Editing an antibody Fv against a cupin domain-containing protein

The target is a cupin domain-containing protein, or possibly one domain of it. The site is made mostly of loops, with short stretches of helix and strand, and mixes charged and nonpolar side chains.

Target sequence: MIIRDLAECPVTDARDGTHLCELLHPSHFSGGVGVRFSLAHAYLEPGEVSYSHRLTGSHEVYYILSGTGVMHIGGETEPVCAGQAVYIPVGAVQYIENTGVERLIFLAIVDPMWVADGDERVG

Starting Fv: VH: QVQLVQSGAEVKKPGASVKVSCKAFGYTFTYYTIHWVRQAPGQGLEWVGWIWPIIGLTNYAQKFQGRVTMTRDTSISTAYMELSRLRSDDTAVYYCARSDPYYGSLDIWGQGTMVTVSS VL: DIQMTQSPSSVSASVGDRVTIACRASESIDNDLNWYQQRPGKAPQLLIYAADILASGVPSRFSGSGSGTDFTLTINSLQPEDFATYYCQQSFTYPKTFGGGTKLEIK

The predicted pose of the binder on its target:
């Protein structure tokens, strides 16, 4: 049984400028975890904006846990809030901003699992 | 133990093609990207490109576009690099290397494959 | 493309010396810099990643520092097995360019 506790997950600054910890990544477990996606817990402080980037070989889903923000995918812009899932297609240039007064907290699901070589900063 | 084992040295004539293999041991092949790096005699390291074995996605240095093809066979945990229309200045040791998924650093290298291109 | 400039191109030093090798990027690469050691006739080996993190099994006499455009590799108390060529590499953007190398010769 594998349980990953957010309280014991070190937060680092991601390549896109979000504050995150990787809860599950297949490469971290001997024998793997049977899935090909990775799961991270991420947040932005009020007024923060992630850097534009794209995943060249992976689909990405953000699930908003708390807060409000604005999602940018390609040329499209939409407000987001808790309880929403955001699909980000392979290769799409994207960034997210926290327009609220509280942390914008979300899960990032990347399929296949996130790899640094597949994450390109744009601009 | 984690290692990459490459195919043996090749001697080719100009205009021919070469295909170098790189077999992975001791880790889950599809979890890591594989990079190819070459080194001409007495020269520095030159990045050729990479392949992501899980989906077969490739990224080639501009210099090699149109001449290099990277493939893999996940059933035998093996990556391949094929270079066509060989020239004498393609004479080099060709390395495969595994890239760490978080840092992108090349943490495990194959032993290298000498490719000699001569008339 | 990001150009990586190493200096010096070669250095001669004695066992026990402290040696410092510099690497400069043509534009900011944050801390996405790797150092490799290549002994004669061998494949390169990762020494340092993320500018200052030692790879597994690398002796503590090696250290890295820097961010942005200016980076250094330091070897404290040089040992005979440290005779090699050292390369920096940026992993910030494609193509993942290498520095020209620094050859360390042991007197």
């Amino acid at each position: 049984m594998i349980i990953r506790d957010l309280a014991e997950c070190p937060v680092t600054d991601a390549r896109d400028g979000t504050h995150l910890c990787e809860l599950l990544h297949p490469s971290h477990f001997s024998g793997g975890v049977g899935v090909r996606f990775s799961l991270a817990h991420a947040y932005l402080e009020p007024g923060e904006v992630s850097y534009s980037h794209r995943l060249t070989g992976s689909h990405e889903v953000y699930y908003i846990l708390s807060g409000t923000g604005v999602m940018h995918i390609g040329g499209e812009t939409e407000p987001v809030c808790a309880g929403q899932a955001v699909y980000i297609p392979v290769g799409a240039v994207q960034y997210i901003e926290n327009t609220g007064v509280e942390r914008l907290i979300f899960l990032a699901i990347v399929d296949p699992m996130w790899v640094a070589d597949g994450d390109e900063r744009v601009g | 133990q984690v290692q990459l084992v490459q195919s043996g040295a090749e001697v080719k004539k100009p205009g021919a093609s070469v295909k170098v293999s790189c077999k992975a041991f001791g880790y889950t092949f599809t979890y890591y990207t594989i990079h190819w790096v070459r080194q001409a005699p007495g020269q520095g390291l030159e990045w050729v490109g990479w392949i992501w074995p899980i989906i077969g996605l490739t990224n080639y240095a501009q210099k090699f576009q149109g001449r290099v093809t990277m493939t893999r066979d996940t059933s035998i945990s093996t990556a391949y690099m094929e270079l066509s229309r060989l020239r004498s200045d393609d004479t080099a040791v060709y390395y495969c290397a595994r890239s760490d998924p978080y840092y992108g650093s090349l943490d495990i290298w194959g032993q290298g494959t000498m490719v000699t291109v001569s008339s | 493309d990001i150009q990586m400039t190493q200096s010096p191109s070669s250095v001669s030093a004695s066992v026990g010396d402290r040696v410092t090798i510099a690497c400069r990027a043509s534009e900011s690469i944050d801390n996405d810099l790797n150092w490799y050691q290549q002994r004669p006739g061998k494949a390169p080996q990762l020494l340092i990643y993320a500018a200052d993190i030692l790879a597994s099994g690398v002796p503590s006499r090696f250290s890295g520092s820097g961010s942005g455009t200016d980076f250094t590799l330091t070897i404290n108390s040089l040992q005979p097995e440290d005779f090699a060529t050292y390369y920096c590499q940026q992993s910030f953007t494609y193509p993942k360019t290498f520095g020209g190398g620094t050859k360390l010769e042991i007197k």

All structures, and all judgments of whether an edit strengthens, weakens or preserves binding, are computed rather than measured. Numbering runs sequentially along each chain, without an antibody numbering scheme. Binder residues are marked VH or VL, and unmarked residues belong to the target. Each variant is made from the running best, initially the starting Fv, and compared with it.

1. Is the VH Y31V + VH S99R + VL F92Y variant predicted to be the better binder here? VH Tyr31 lies against Pro26, Ser27, Gly32 and Met113, VH Ser99 hydrogen-bonds to Asp117, and the VL Phe92 backbone hydrogen-bonds to Arg15. No, it is predicted worse. The valine keeps only Pro26 and Ser27, and the new tyrosine merely grazes Arg15 and Arg121. VH Arg99 forms a salt bridge with Asp117 but sits near Arg15, so repulsion and lost packing may outweigh that gain.

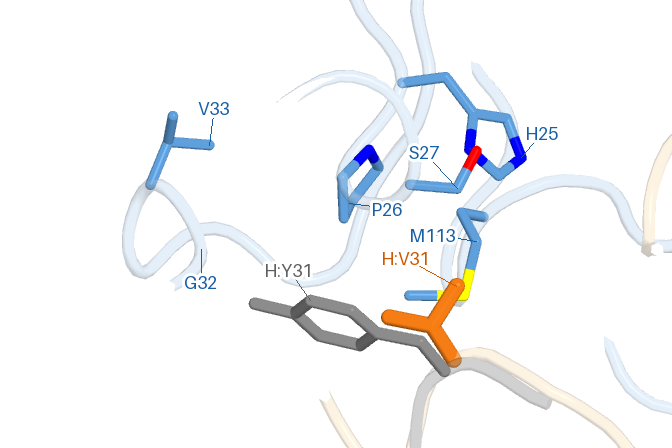
VH Y31V near Pro26, Ser27, Gly32 and Met113, with the old side chain gray, the new one orange and target residues blue. Dashes in these pictures mark polar contacts in a single prediction; the text follows the consensus of the predictions, so the two can differ.

2. Does the VH H35Y + VH L57V variant hold on to the target more tightly? VH His35 hydrogen-bonds to Asp117, and VH Leu57 rests on Thr56. Seemingly not; its predicted grip loosens. The tyrosine meets Asp117 without a hydrogen bond, the shorter valine scarcely reaches Thr56 and Gly57, and VH Tyr32 leaves Ser27. A new salt bridge from VL Lys96 to Asp117 apparently fails to compensate.

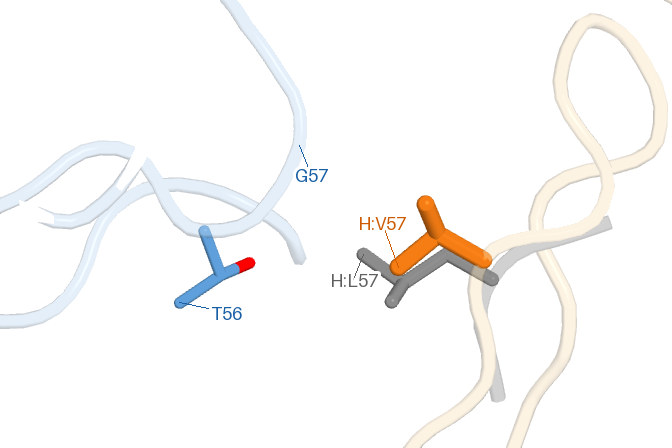
VH L57V beside Thr56 and Gly57.

3. Is the VH Y32T + VH S99R variant predicted to bind the target more strongly? VH Tyr32 sits against Ser27, and VH Ser99 hydrogen-bonds to Asp117. No, it is predicted to bind far more weakly. No reliable bound structure emerges, so new contacts cannot be read. Both variants containing VH Arg99 lose ground, suggesting that it crowds the space around Asp117, though neither tests it alone.

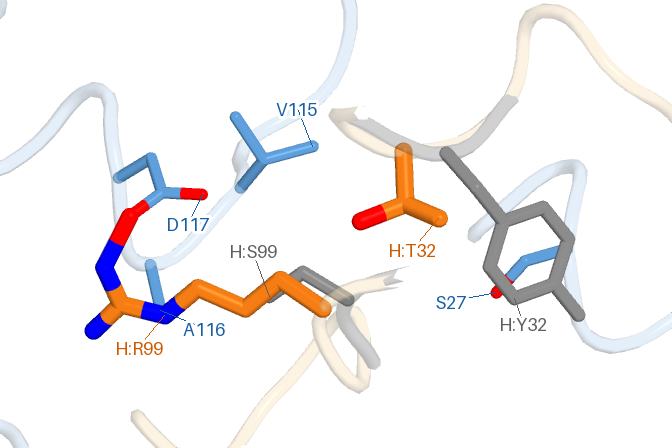
VH Y32T + VH S99R with Ser27, Val115, Ala116 and Asp117.

4. Is the VH Y32F + VL F92I variant predicted to be the better binder? VH Tyr32 contacts Ser27, while VL Phe92 bonds to Arg15 through its backbone. No, it is predicted comparable. VH Phe32 still meets Ser27, so the hydroxyl seems dispensable. The isoleucine only brushes Arg15, and VH Leu57 comes away from Thr56, at no evident net cost.

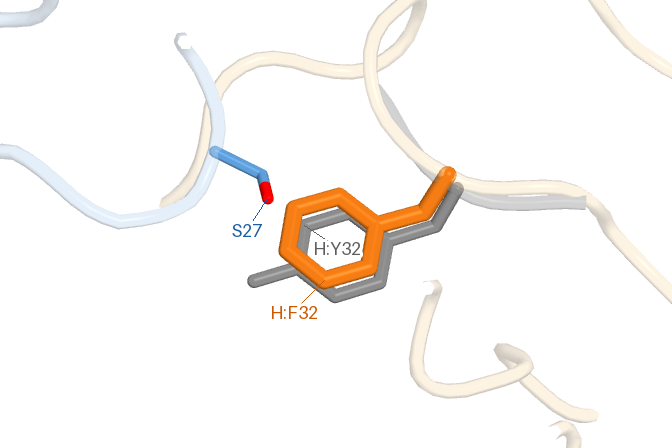
VH Y32F beside Ser27.

5. Does the VH W52A + VH I55V variant hold the target more tightly? In CDR-H2, VH Trp52 covers Gly57, Pro112, Met113 and Val115, and VH Ile55 touches Gly57. Seemingly not; its predicted grip loosens greatly. The Fv cannot be placed with confidence. Removing a broad ring from a nonpolar patch is the likeliest cause, although the accompanying valine may contribute.

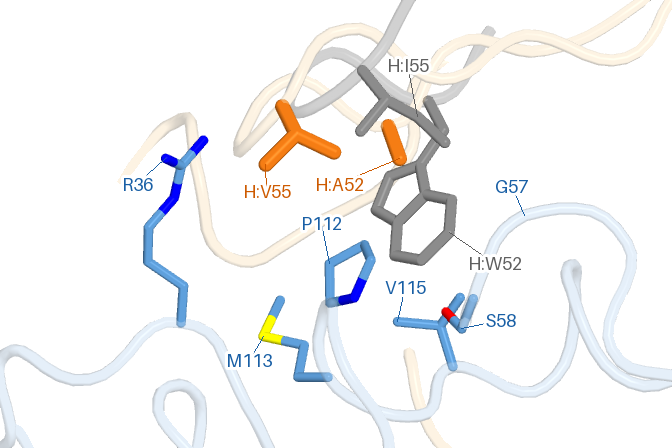
VH W52A + VH I55V with Gly57, Pro112, Met113 and Val115.

6. Is the VH L57I + VL Y94L variant predicted to bind more strongly? VH Leu57 touches Thr56, and VL Tyr94 lies against Asp117, hydrogen-bonding to its backbone and side chain. No, it appears comparable. Both new side chains make only glancing contact, and VH Thr33 loses its packing against Asp117. Neighbors may compensate: VL Lys96 forms a salt bridge with Asp117, VH His35 closes against that residue, and VL Phe92 meets Arg121.

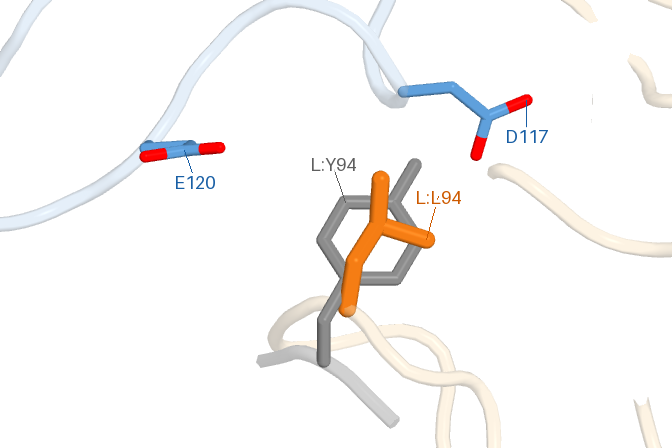
VL Y94L near Asp117 and Glu120.

7. Is the VH Y31H + VH I55Y + VH G104K variant predicted to be the better binder here? VH Tyr31 spans Pro26, Ser27, Gly32 and Met113, VH Ile55 meets Gly57, and VH Gly104 skims Ala116 and Asp117. No, it is predicted far worse. There is no trustworthy bound arrangement to inspect. Added bulk at VH 55 or VH 104, or poorer packing at VH 31, could be responsible.

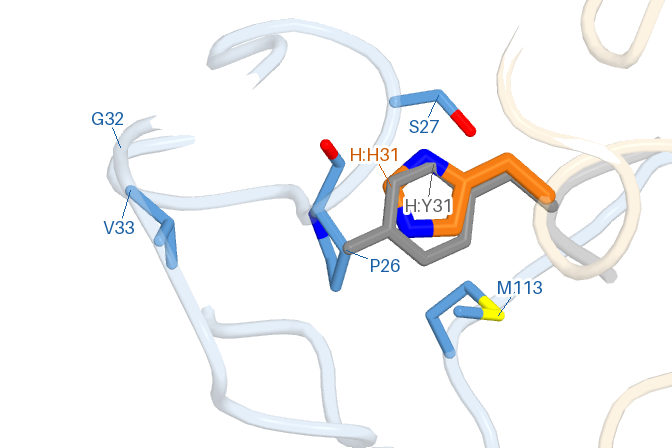
VH Y31H among Pro26, Ser27, Gly32, Val33 and Met113.

8. Does the VH Y102F variant hold on to the target more tightly? VH Tyr102, in CDR-H3, makes only faint contact with Glu22, Trp114 and Ala116. Seemingly yes; its predicted grip tightens, and it becomes the running best. The phenylalanine nestles against Glu22, His25, His28 and Trp114. Losing the hydroxyl, which needs room and a polar partner, probably lets the ring settle into this largely aromatic patch.

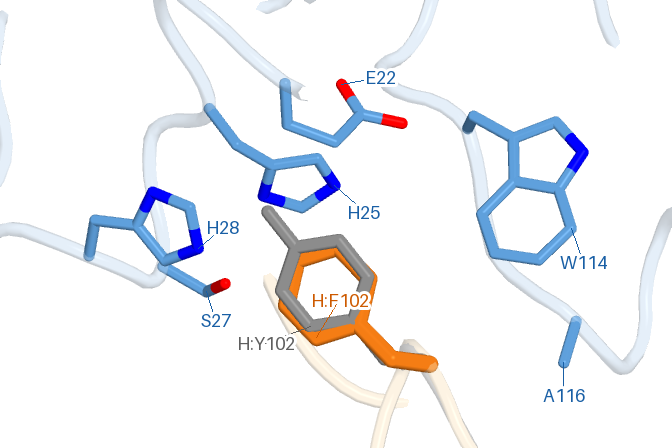
VH Y102F with Glu22, His25, His28 and Trp114.

9. Is the VL D32E variant predicted to bind the target more strongly? VL Asp32, in CDR-L1, forms a salt bridge with Arg15. No, it appears comparable, and the running best stands. The longer glutamate reaches Arg121 as well as Arg15, and VL Phe92 settles against Arg121. The added contacts bring no clear benefit, perhaps because pairing charges also means stripping water from them.

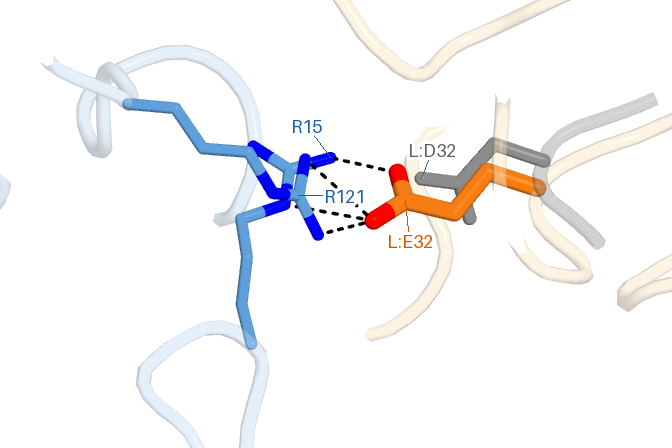
VL D32E with Arg15 and Arg121.

10. Is the VH G56A + VL K96R variant predicted to be the better binder? VH Gly56 has no lasting target contact, and VL Lys96, in CDR-L3, hardly reaches Asp117. Yes, it is predicted better, and both edits join the running best. The arginine forms a salt bridge with Asp117, the alanine stays off the target, and VH Trp52 leaves Gly57. Arginine's long reach and flat charged group suit a carboxylate and plausibly explain the gain, but the alanine could also steady CDR-H2.

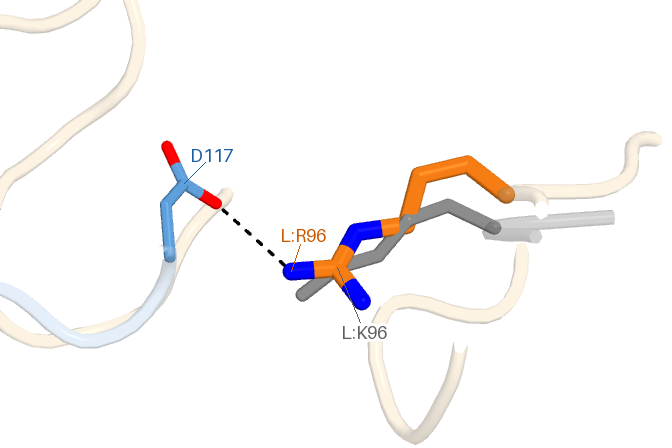
VL K96R beside Asp117.

11. Does the VH T33L variant hold the target more tightly? VH Thr33, in CDR-H1, rests against Asp117 and hydrogen-bonds to it. Seemingly not; its predicted grip stays similar, and the edit is not kept. Leucine gives up the bond but touches Val115 as well as Asp117, and VL Tyr94 gains a hydrogen bond to Asp117. VH Trp52 trades Met113 for Gly57 and Gly118, while VH Tyr31 leaves Ser27. Gains and losses seem to cancel.

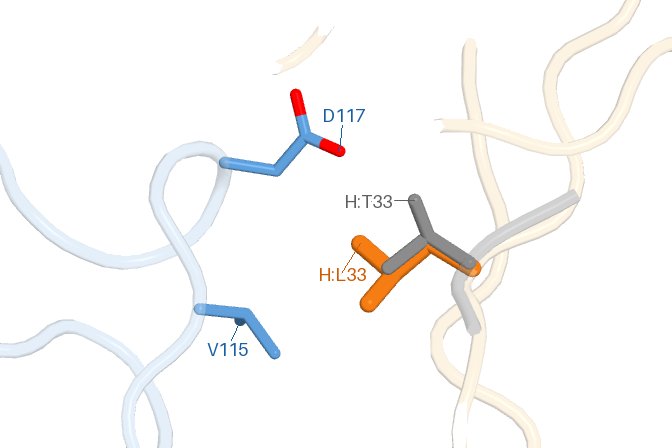
VH T33L near Val115 and Asp117.

12. Is the VH G104A + VL D32E + VL S91T variant predicted to bind more strongly? VH Gly104 grazes Ala116 and Asp117, VL Asp32 pairs with Arg15, and VL Ser91 brushes Arg15. Yes, it is expected to bind more strongly, and it becomes the running best. The alanine and threonine remain marginal contacts, while the glutamate pairs with Arg15 and Arg121. Arg121 gains a hydrogen bond to the VL Phe92 backbone but loses its salt bridge with VL Asp30, and VH Tyr31 leaves Ser27. Since VL D32E alone is comparable, the other edits probably contribute, perhaps by shaping their loops; the contacts do not settle how.

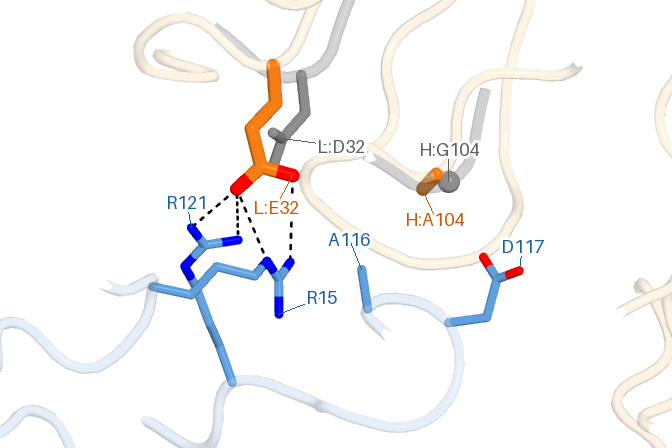
VH G104A + VL D32E with Arg15, Ala116, Asp117 and Arg121.

13. Is the VL R96E variant predicted to be the better binder here? VL Arg96 forms a salt bridge with Asp117. No, it is predicted worse. Glutamate puts a negative charge next to Asp117, and VH Pro101 loses its contact with His25. VH Tyr31 regains Ser27 and the VL Thr91 backbone bonds to Arg15, but replacing attraction with repulsion likely dominates.

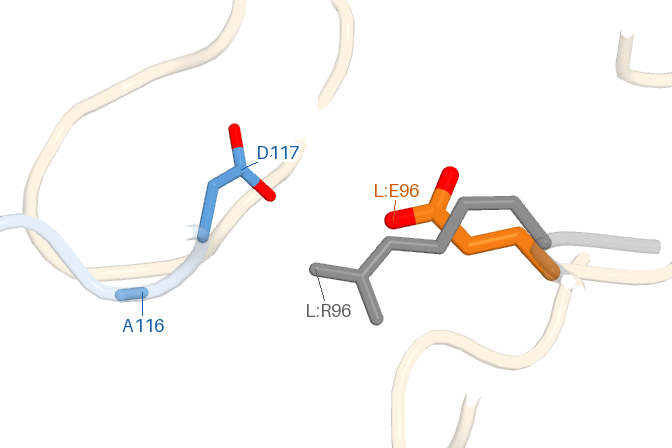
VL R96E near Ala116 and Asp117.

14. Does the VH I54S + VL R96H variant hold on more tightly? VH Ile54 lies against Arg36 and Pro112, and VL Arg96 pairs with Asp117. Seemingly not; its computed grip is far looser. Both replacements scarcely reach those partners. VH Tyr31 replaces VH Tyr32 against Ser27, and the VL Thr91 backbone bonds to Arg15. Serine offers little nonpolar surface, and histidine is shorter than arginine and mostly uncharged, so both edits may hurt.

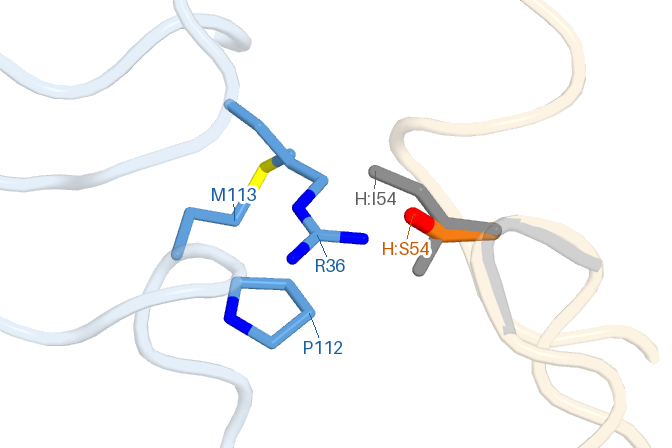
VH I54S with Arg36, Pro112 and Met113.

15. Is the VH I54L variant predicted to bind the target more strongly? VH Ile54 contacts Arg36 and Pro112. No, it appears comparable and is not kept. Leucine retains Pro112 but loses Arg36. VH Tyr31 takes over Ser27 from VH Tyr32 and drops its hydrogen bond to the Val33 backbone, while VL Arg96 comes near the like-charged Arg15. A nonpolar side chain of similar size against Pro112 seems sufficient.

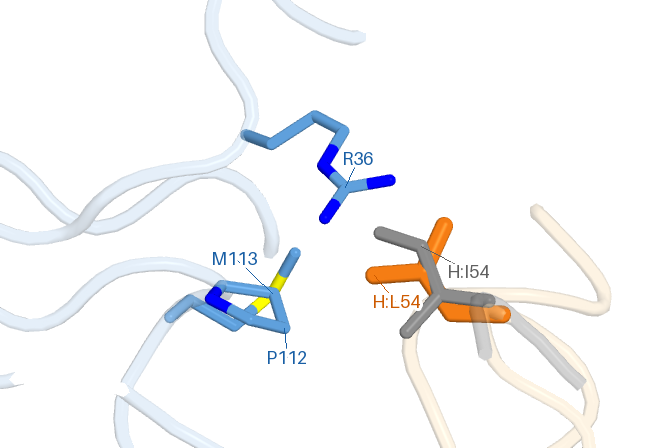
VH I54L with Arg36, Pro112 and Met113.

The overall best is variant 12, which carries VH G56A + VH Y102F + VH G104A + VL D32E + VL S91T + VL K96R. It is predicted to bind far better than the starting Fv, and its interface is modelled with confidence.

Final Fv: VH: QVQLVQSGAEVKKPGASVKVSCKAFGYTFTYYTIHWVRQAPGQGLEWVGWIWPIIALTNYAQKFQGRVTMTRDTSISTAYMELSRLRSDDTAVYYCARSDPFYASLDIWGQGTMVTVSS VL: DIQMTQSPSSVSASVGDRVTIACRASESIDNELNWYQQRPGKAPQLLIYAADILASGVPSRFSGSGSGTDFTLTINSLQPEDFATYYCQQTFTYPRTFGGGTKLEIK

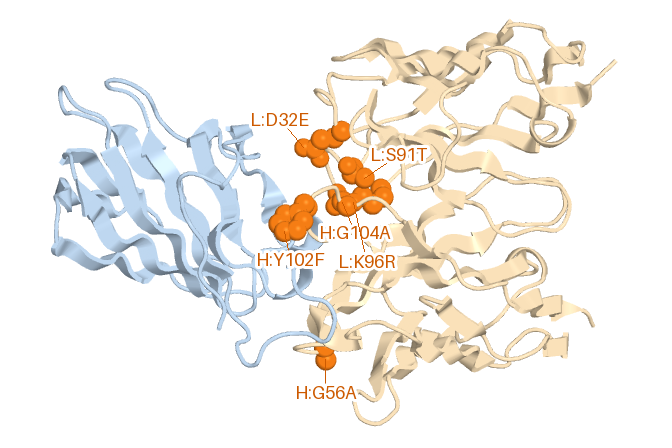
The final complex, with the target pale blue, the binder pale orange and side chains that differ from the start as orange spheres.

The predictions favor surrounding Asp117 with hydrogen-bond donors and a positive charge: VH Thr33, VH His35, VH Ser99, VL Tyr94 and VL Arg96, with VH Trp50 alongside. Leucine is tolerated at VH 33 or VL 94. An acidic side chain at VL 32 complements Arg15, and glutamate also reaches Arg121, though it accompanies a gain only together with VH Ala104 and VL Thr91.

For packing, they favor phenylalanine at VH 102 against His25, His28 and Trp114, tryptophan at VH 52 over Pro112, Met113 and Val115, tyrosine at VH 31 against Pro26, Gly32 and Met113, and isoleucine or leucine at VH 54 against Pro112.

The clearest thing they disfavor is a negative charge at VL 96. Combined edits, where blame is less certain, also argue against histidine there, smaller side chains at VH 31, VH 52 or VH 54, and bulky replacements at VH 35, VH 55, VH 99 or VH 104.